# A nanobody on the sheet face of ribosomal protein bS6

The nanobody in this series covered the β-sheet face of small ribosomal subunit protein bS6, along with a loop at its edge. Nonpolar and aromatic side chains lay across this surface, interspersed with acidic residues and arginines.

Target sequence: MRKYEMMVIIDPELKEEEIKNNIEKLKGIINKNEKGKIESIDEWGKRELAYEIKRKREGYYVIYYFESEPEILEDLKKELRLNKSFLRGLIVRR

Starting nanobody: EVQLVESGGGVVQPGGSLRLSCAASGFTFIIITMYWYRQAAGIERELIASIGRRGNTTYVDSVKGRFTISRDNSENTMYLQMNSLRAEDTGLYYCAAFVLSADDSDGLYWGQGTLVTVSS

The two are predicted to dock like this:
Amino acid sequence: MRKYEMMVIIDPELKEEEIKNNIEKLKGIINKNEKGKIESIDEWGKRELAYEIKRKREGYYVIYYFESEPEILEDLKKELRLNKSFLRGLIVRR
Amino acid sequence: EVQLVESGGGVVQPGGSLRLSCAASGFTFIIITMYWYRQAAGIERELIASIGRRGNTTYVDSVKGRFTISRDNSENTMYLQMNSLRAEDTGLYYCAAFVLSADDSDGLYWGQGTLVTVSS
Repeated sequence: MRKYEMMVIIDPELKEEEIKNNIEKLKGIINKNEKGKIESIDEWGKRELAYEIKRKREGYYVIYYFESEPEILEDLKKELRLNKSFLRGLIVRR
Repeated sequence: EVQLVESGGGVVQPGGSLRLSCAASGFTFIIITMYWYRQAAGIERELIASIGRRGNTTYVDSVKGRFTISRDNSENTMYLQMNSLRAEDTGLYYCAAFVLSADDSDGLYWGQGTLVTVSS
């Protein structure tokens, strides 16, 4: 397995339960078929950047620290691209 | 654009100490996580320590108890205090940062490295 770090920004106007559901969805993708393992998740919560990111100035920030097989990254990238609840997502290898 | 500049490398005797610094500068940005890597001759670059924005740290076993990573978010600067240095700590030390930038240049950024030599 390789080590990764993922930052996502979730639409802060979603209900708290919907935010939590989206957090769990990415966690489920990482853990799929035992091909990945969560090390930790750091919820920063609502943040505003000095400059506007896409049309929103505030976002619900979540940082995932995980290990996985590389194919899990494609599933994560697909979810981040297709699910409009994620305003931004970025994955780096540690 | 974000630039990382390391400093503090040098020559030290075994058992000595050094303090490395890494300063980030550029257009408006947030640093998610900062890292120290080291690379000895003939070996792959190794992640040795990391520190998240909230102060959460990780260390590889070979440096635990001897090295301490810290960061100052107000200065966008990270430090590596290296104590009880050994010959096997010799190498090129790189800082890296996982950055969210206001100009969409997000990603992992690297410094040029600072050389640490531990020799008698």

The target's strands presented M7, I9, W44, Y61, I63, Y65, L90 and V92, together with the charged E5, D42, R47 and R88, while the loop carried L49, A50, Y51 and I53. All three of the nanobody's complementarity-determining regions (CDRs) reached this face. Numbering runs sequentially along each chain and follows no antibody scheme.

The structures and binding effects described here were all predicted by computation, and none was measured. Each step made one replacement in the running best and was compared with that design.

## CDR1 and CDR2 across the loop and sheet

The first step, T28->W in CDR1, was a predicted loss. The threonine had only grazed A50 and Y51 in the target's loop, and with tryptophan the binding geometry became uncertain. The bulky ring may have been hard to accommodate at this edge, though no reliable contacts were available to show it. The starting design remained the running best.

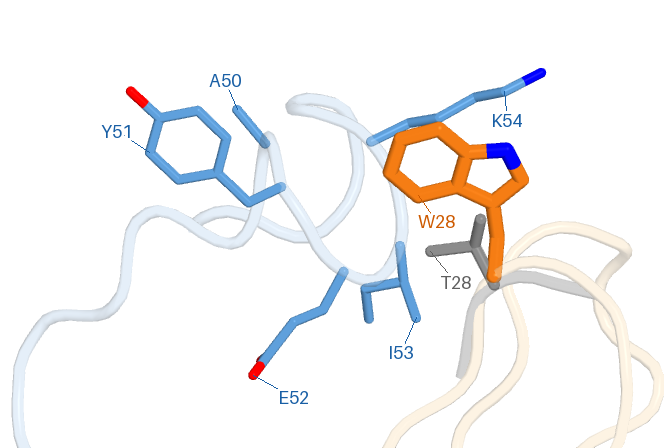
T28->W is shown near target A50, Y51 and I53, with the old side chain in gray, the new one in orange and the target's residues in blue. In every panel, a dashed line is a polar contact in that particular model; the description keeps to bonds found in a majority of the models.

In CDR2, R53->Y was predicted to be beneficial. The arginine had rested against target W44; the tyrosine kept that contact and also lay against target R47, forming a hydrogen bond to it. Elsewhere, binder N56 gained a hydrogen bond to target Y65, binder R54 no longer sat near the like charge of R47, and binder I30 left target L49. A neutral aromatic ring probably suited the neighborhood of R47 better than another positive charge. Y53 was carried forward.

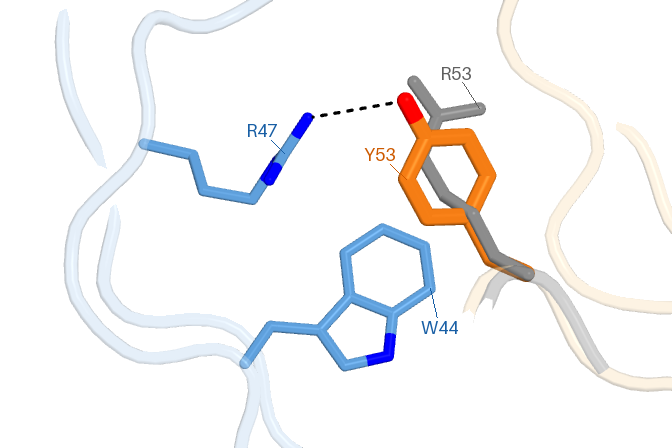
R53->Y is shown with target W44 and R47.

Y35->F, at the end of CDR1, produced a large predicted loss and was dropped. The ring still met target R94, but without its hydroxyl it could not hydrogen-bond to target E5. The binder also lost the contacts of I30 with target W44 and of L100 with target Y51, as well as Y53's hydrogen bond to target R47. So large an effect from removing one oxygen suggested that the bond to E5 helped to position the whole nanobody.

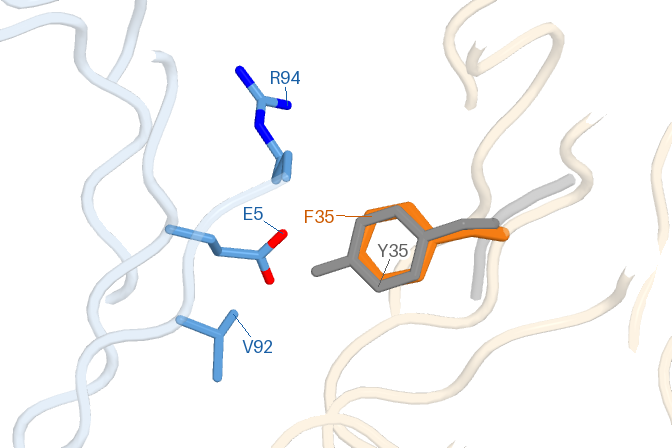
Y35->F is shown beside target E5, V92 and R94.

Shortening a CDR1 side chain with I32->V was predicted to be deleterious. Isoleucine had touched target M7, W44 and I63, whereas valine fell short of M7, probably leaving this nonpolar patch underfilled. Binder I30 also shifted from target W44 to L49, and target R47 lost its hydrogen bond with Y53 and again lay close to binder R54. I32 stayed.

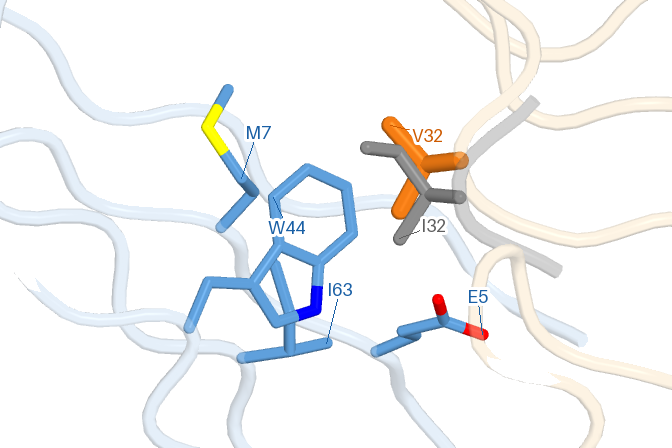
I32->V is shown among target M7, W44 and I63.

A predicted gain came from I30->L, also in CDR1. Where isoleucine had touched only target W44, leucine reached R47 and Y61 as well. The two side chains are the same size, so the likely advantage was shape: leucine branches farther from the backbone and could spread its tip across this surface. The running best now carried L30 and Y53.

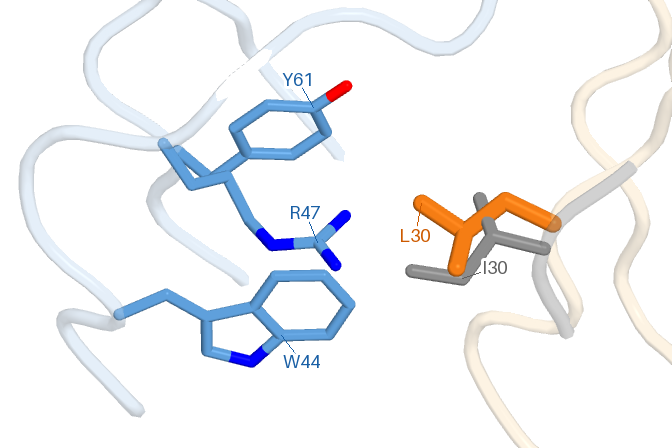
I30->L is shown with target W44, R47 and Y61.

At the same position, L30->T gave a predicted loss and was not kept. Threonine made no lasting contact with the target, giving up leucine's hold on W44, R47 and Y61. It was probably too short and too polar to cover that patch.

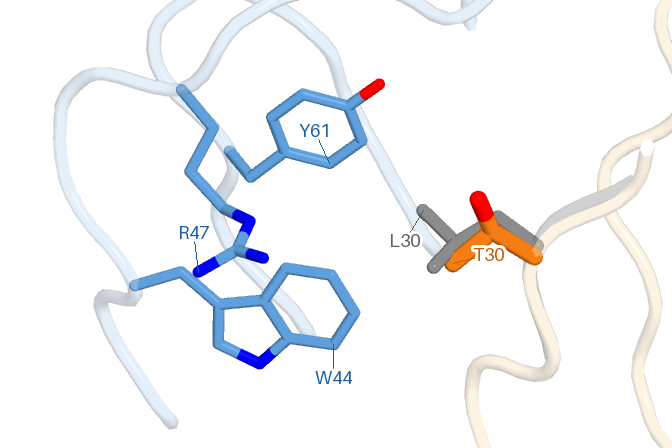
L30->T is shown against target W44, R47 and Y61.

L30->D was predicted to be strongly deleterious. Leucine's contacts gave way to an arrangement that could not be modelled reliably. An acid might have seemed a natural partner for target R47, but a short carboxylate is costly to strip of water, and that cost plausibly dominated beside the rings of W44 and Y61. Leucine was retained.

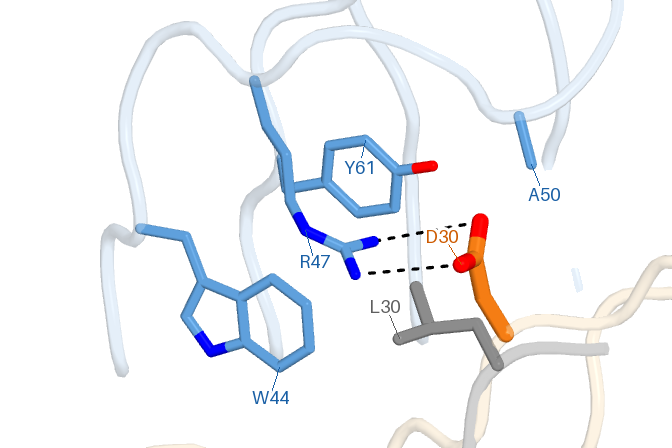
L30->D is shown near target W44, R47, A50 and Y61.

## CDR3 and CDR1 over the middle of the sheet

In CDR3, L100->F was predicted to be neutral. Leucine at this stage touched target M7 and Y61; phenylalanine kept both and added I9, Y51, I53, R88 and L90. The contacts did not explain why this wider footprint brought no advantage, a reminder that touching more of the target need not improve a design. The running best kept L100.

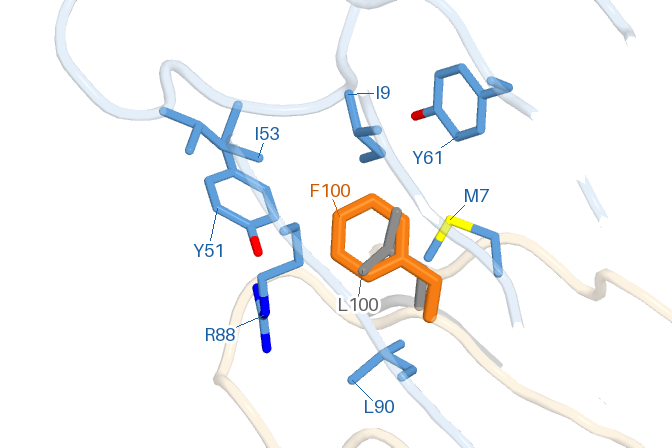
L100->F is shown among target M7, I9, Y51, Y61, R88 and L90.

The opposite exchange nearby in CDR3, F98->L, led to a predicted loss. Leucine preserved the contacts with target E5, L90 and V92 but missed M7. The phenyl ring apparently spanned this stretch of sheet in a way the smaller side chain could not, and F98 remained.

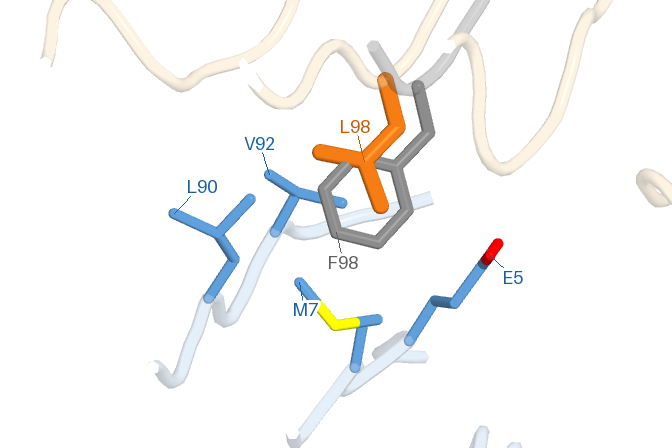
F98->L is shown with target E5, M7, L90 and V92.

Back in CDR1, L30->K brought a large predicted loss and was discarded. Unlike leucine on target W44, R47 and Y61, lysine could not be placed with any certainty. Repulsion from R47 may have contributed, but since aspartate had also fared badly, the simpler inference was that this site disfavored charge of either sign.

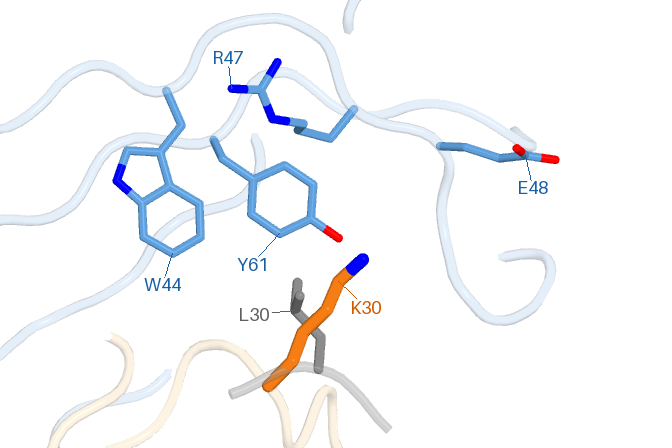
L30->K is shown near target W44, R47, E48 and Y61.

The isomeric replacement I32->L was predicted to be deleterious. Leucine held on to target M7 and W44 but lost I63, whereas valine had kept I63 and lost M7. Isoleucine, with both an early branch and a longer arm, seemed shaped to reach both sides of the patch, and it stayed in the running best.

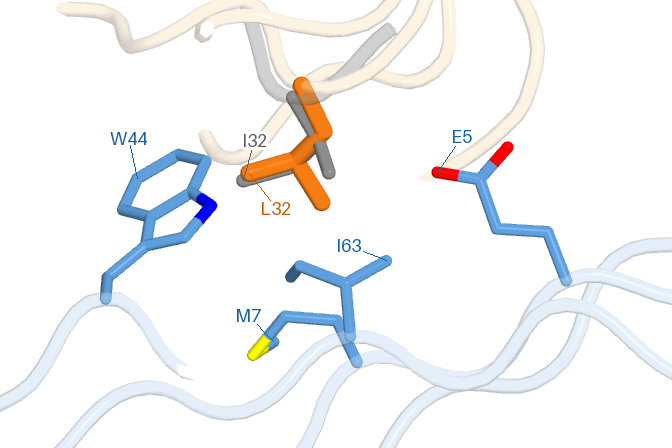
I32->L is shown beside target M7, W44 and I63.

## The target loop and the surface around R88

F29->W in CDR1 yielded a large predicted gain. Phenylalanine had made no persistent contact with the target, but tryptophan lay against I9 on the sheet and L49, A50 and Y51 in the loop. The larger indole probably bridged the two surfaces. Its neighbors adjusted too: the backbone of binder S101 switched its hydrogen bond from target Y51 to R88, and binder L30 and L100 both left target Y61. W29 joined L30 and Y53 in the running best.

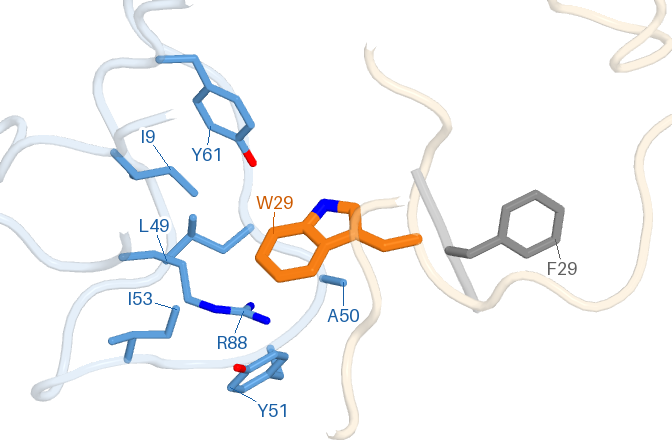
F29->W is shown with target I9, L49, A50 and Y51.

With W29->S, the result was a predicted loss. Serine still touched target Y51 but gave up I9, L49 and A50, and binder Y53 lost its hydrogen bond to target R47. This fitted the idea that a broad side chain was needed to reach from loop to sheet. W29 was kept.

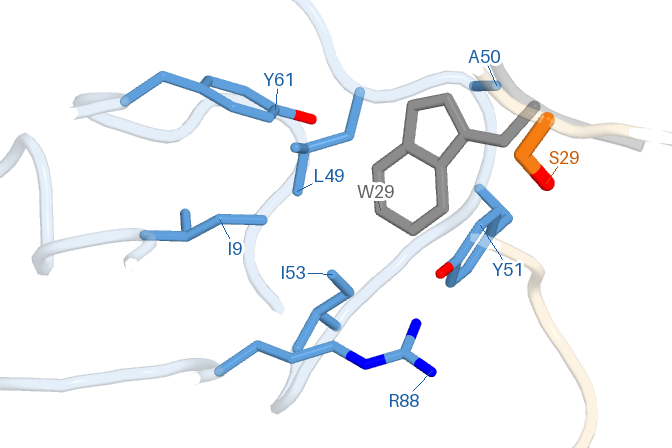
W29->S is shown beside target I9, L49, A50 and Y51.

The CDR3 replacement S101->Y was predicted to be deleterious and was set aside. Serine had hydrogen-bonded to target R88 through its backbone, while tyrosine merely brushed that residue. Binder W29 also came away from target I9 and Y51, and Y53's hydrogen bond to target R47 disappeared. Because tyrosine has the same backbone atoms, its bulk had presumably changed how CDR3 sat.

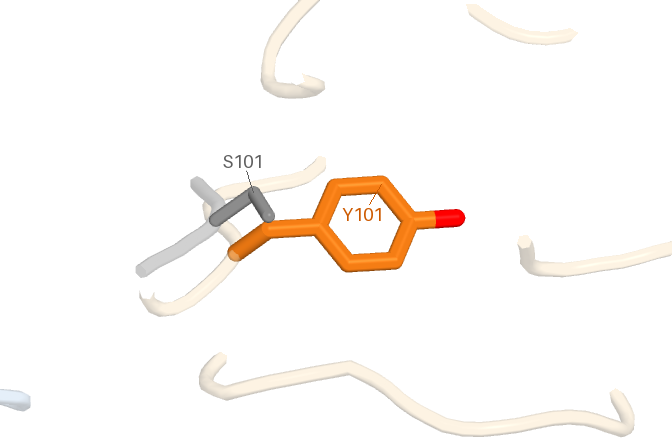
S101->Y is shown with no target residue near enough to be drawn.

Next door, L100->S caused a large predicted loss. Leucine had rested on target M7, whereas serine only skimmed M7, R88 and L90. Binder W29 again lost target I9 and Y51, although L30 regained target Y61. Taken with the neutral phenylalanine, this suggested that position 100 needed nonpolar bulk, perhaps partly to support W29, but tolerated more than one shape. L100 stayed.

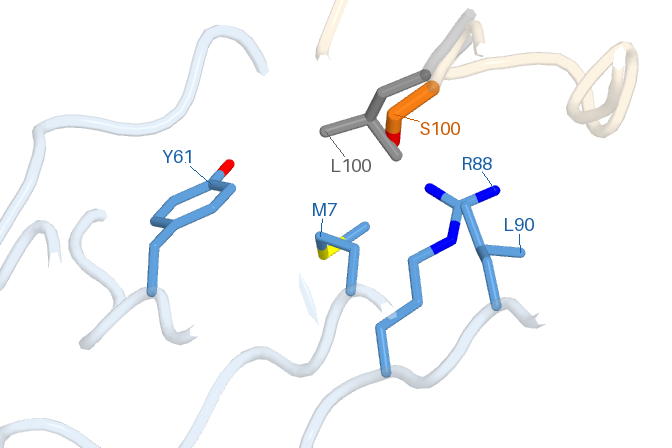
L100->S is shown among target M7, Y61, R88 and L90.

W29->I was predicted to be strongly deleterious, and tryptophan remained. The variant had no dependable binding arrangement to set against the indole's contacts with target I9, L49, A50 and Y51. Isoleucine fared worse than the small, polar serine, so hydrophobicity alone could not account for this position. Its branch next to the backbone may have disturbed CDR1, though that was only conjecture.

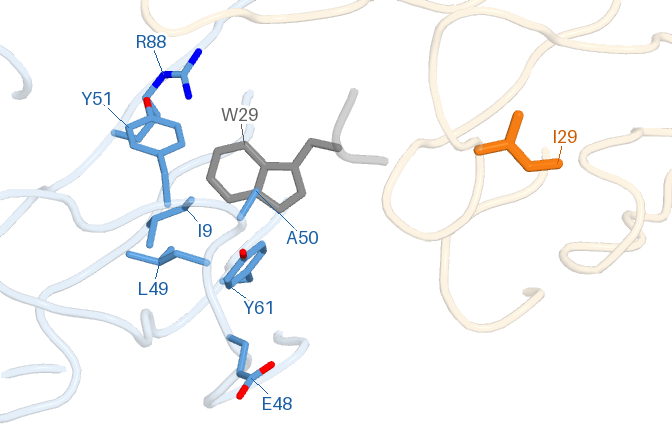
W29->I is shown laid onto the earlier design's pose, near target I9, L49, A50 and Y51.

A large predicted loss followed D106->L in CDR3. Both side chains touched target L90, but only aspartate could form the salt bridge with target R88. The backbone hydrogen bond to R88 passed from binder S101 to D104, while W29 lost target I9 and Y53 lost its hydrogen bond to target R47. The charge pair probably anchored CDR3 in a way that nonpolar contact could not, and D106 was retained.

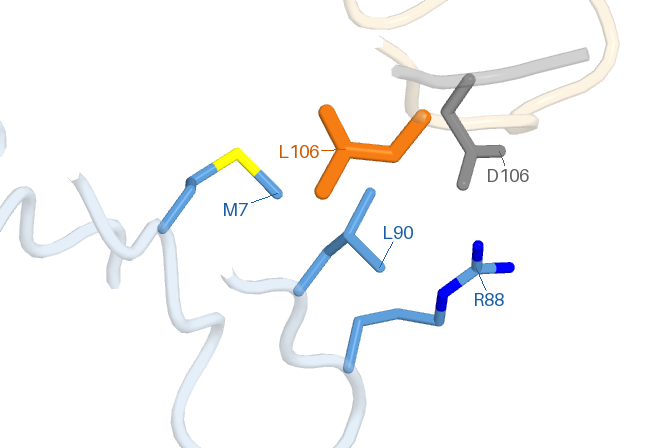
D106->L is shown with target M7, R88 and L90.

## The patch at E5 and Y65

In CDR1, T33->Y was predicted to be highly deleterious and was not adopted. Threonine had fitted against target E5 and hydrogen-bonded to both E5 and Y65; with tyrosine, the modelled placement was unreliable. Tyrosine also has a hydroxyl, but carries it at the far end of a rigid ring, which likely overshot those partners and crowded the site.

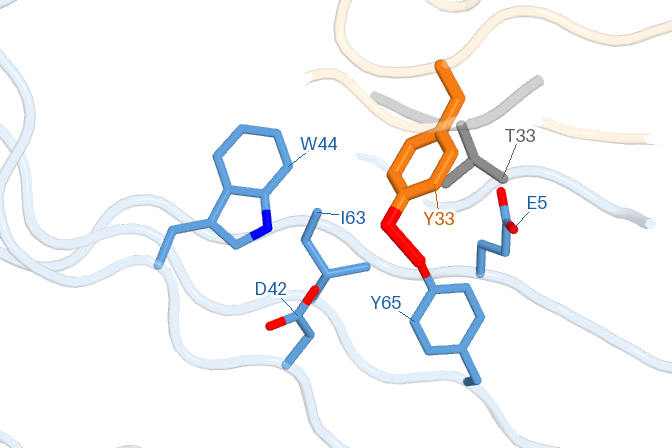
T33->Y is shown near target E5, W44, I63 and Y65.

## The interface as a whole

The best design overall combined F29->W/I30->L/R53->Y. It represented a large predicted gain over the start, and its interface was modelled with confidence.

Final nanobody: EVQLVESGGGVVQPGGSLRLSCAASGFTWLIITMYWYRQAAGIERELIASIGYRGNTTYVDSVKGRFTISRDNSENTMYLQMNSLRAEDTGLYYCAAFVLSADDSDGLYWGQGTLVTVSS

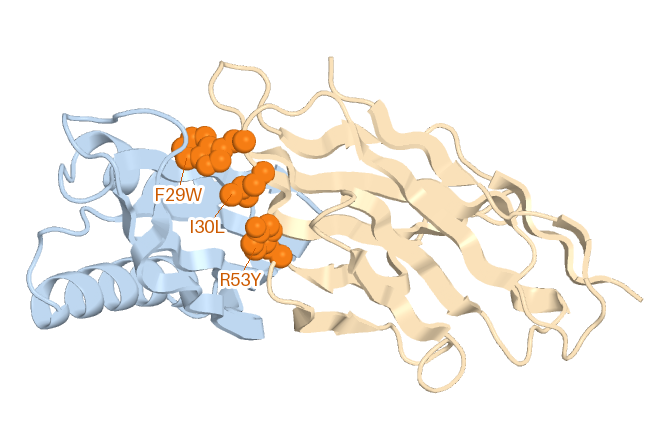
The whole final complex is shown with the target in pale blue, the binder in pale orange and the side chains that differ from the start as orange spheres.

On this target, the predictions favored a nonpolar center built from closely fitting binder side chains. Tryptophan at 29 joined target I9 to the loop, leucine at 30 lay on W44, and isoleucine at 32 spanned M7, W44 and I63. Phenylalanine at 98 covered M7, L90 and V92, and position 100 needed a sizeable hydrophobic residue over M7, with leucine and phenylalanine about equal when compared before W29 was introduced.

Around that center, they favored specific polar partners: the hydroxyls of binder T33 and Y35 for target E5, aspartate at 106 for target R88, tyrosine at 53 against target W44 and R47, and the small serine at 101, whose backbone met R88. Binder R54 also formed a salt bridge with target D42, although no step tested it.

The predictions went most strongly against charge at 30, isoleucine at 29, a bulky ring at 33, a small polar residue at 100, and removal of the hydroxyl at 35 or the acid at 106. They also disfavored large aromatics at 28 and 101, small polar residues at 29 and 30, and even conservative replacements at 32 and 98.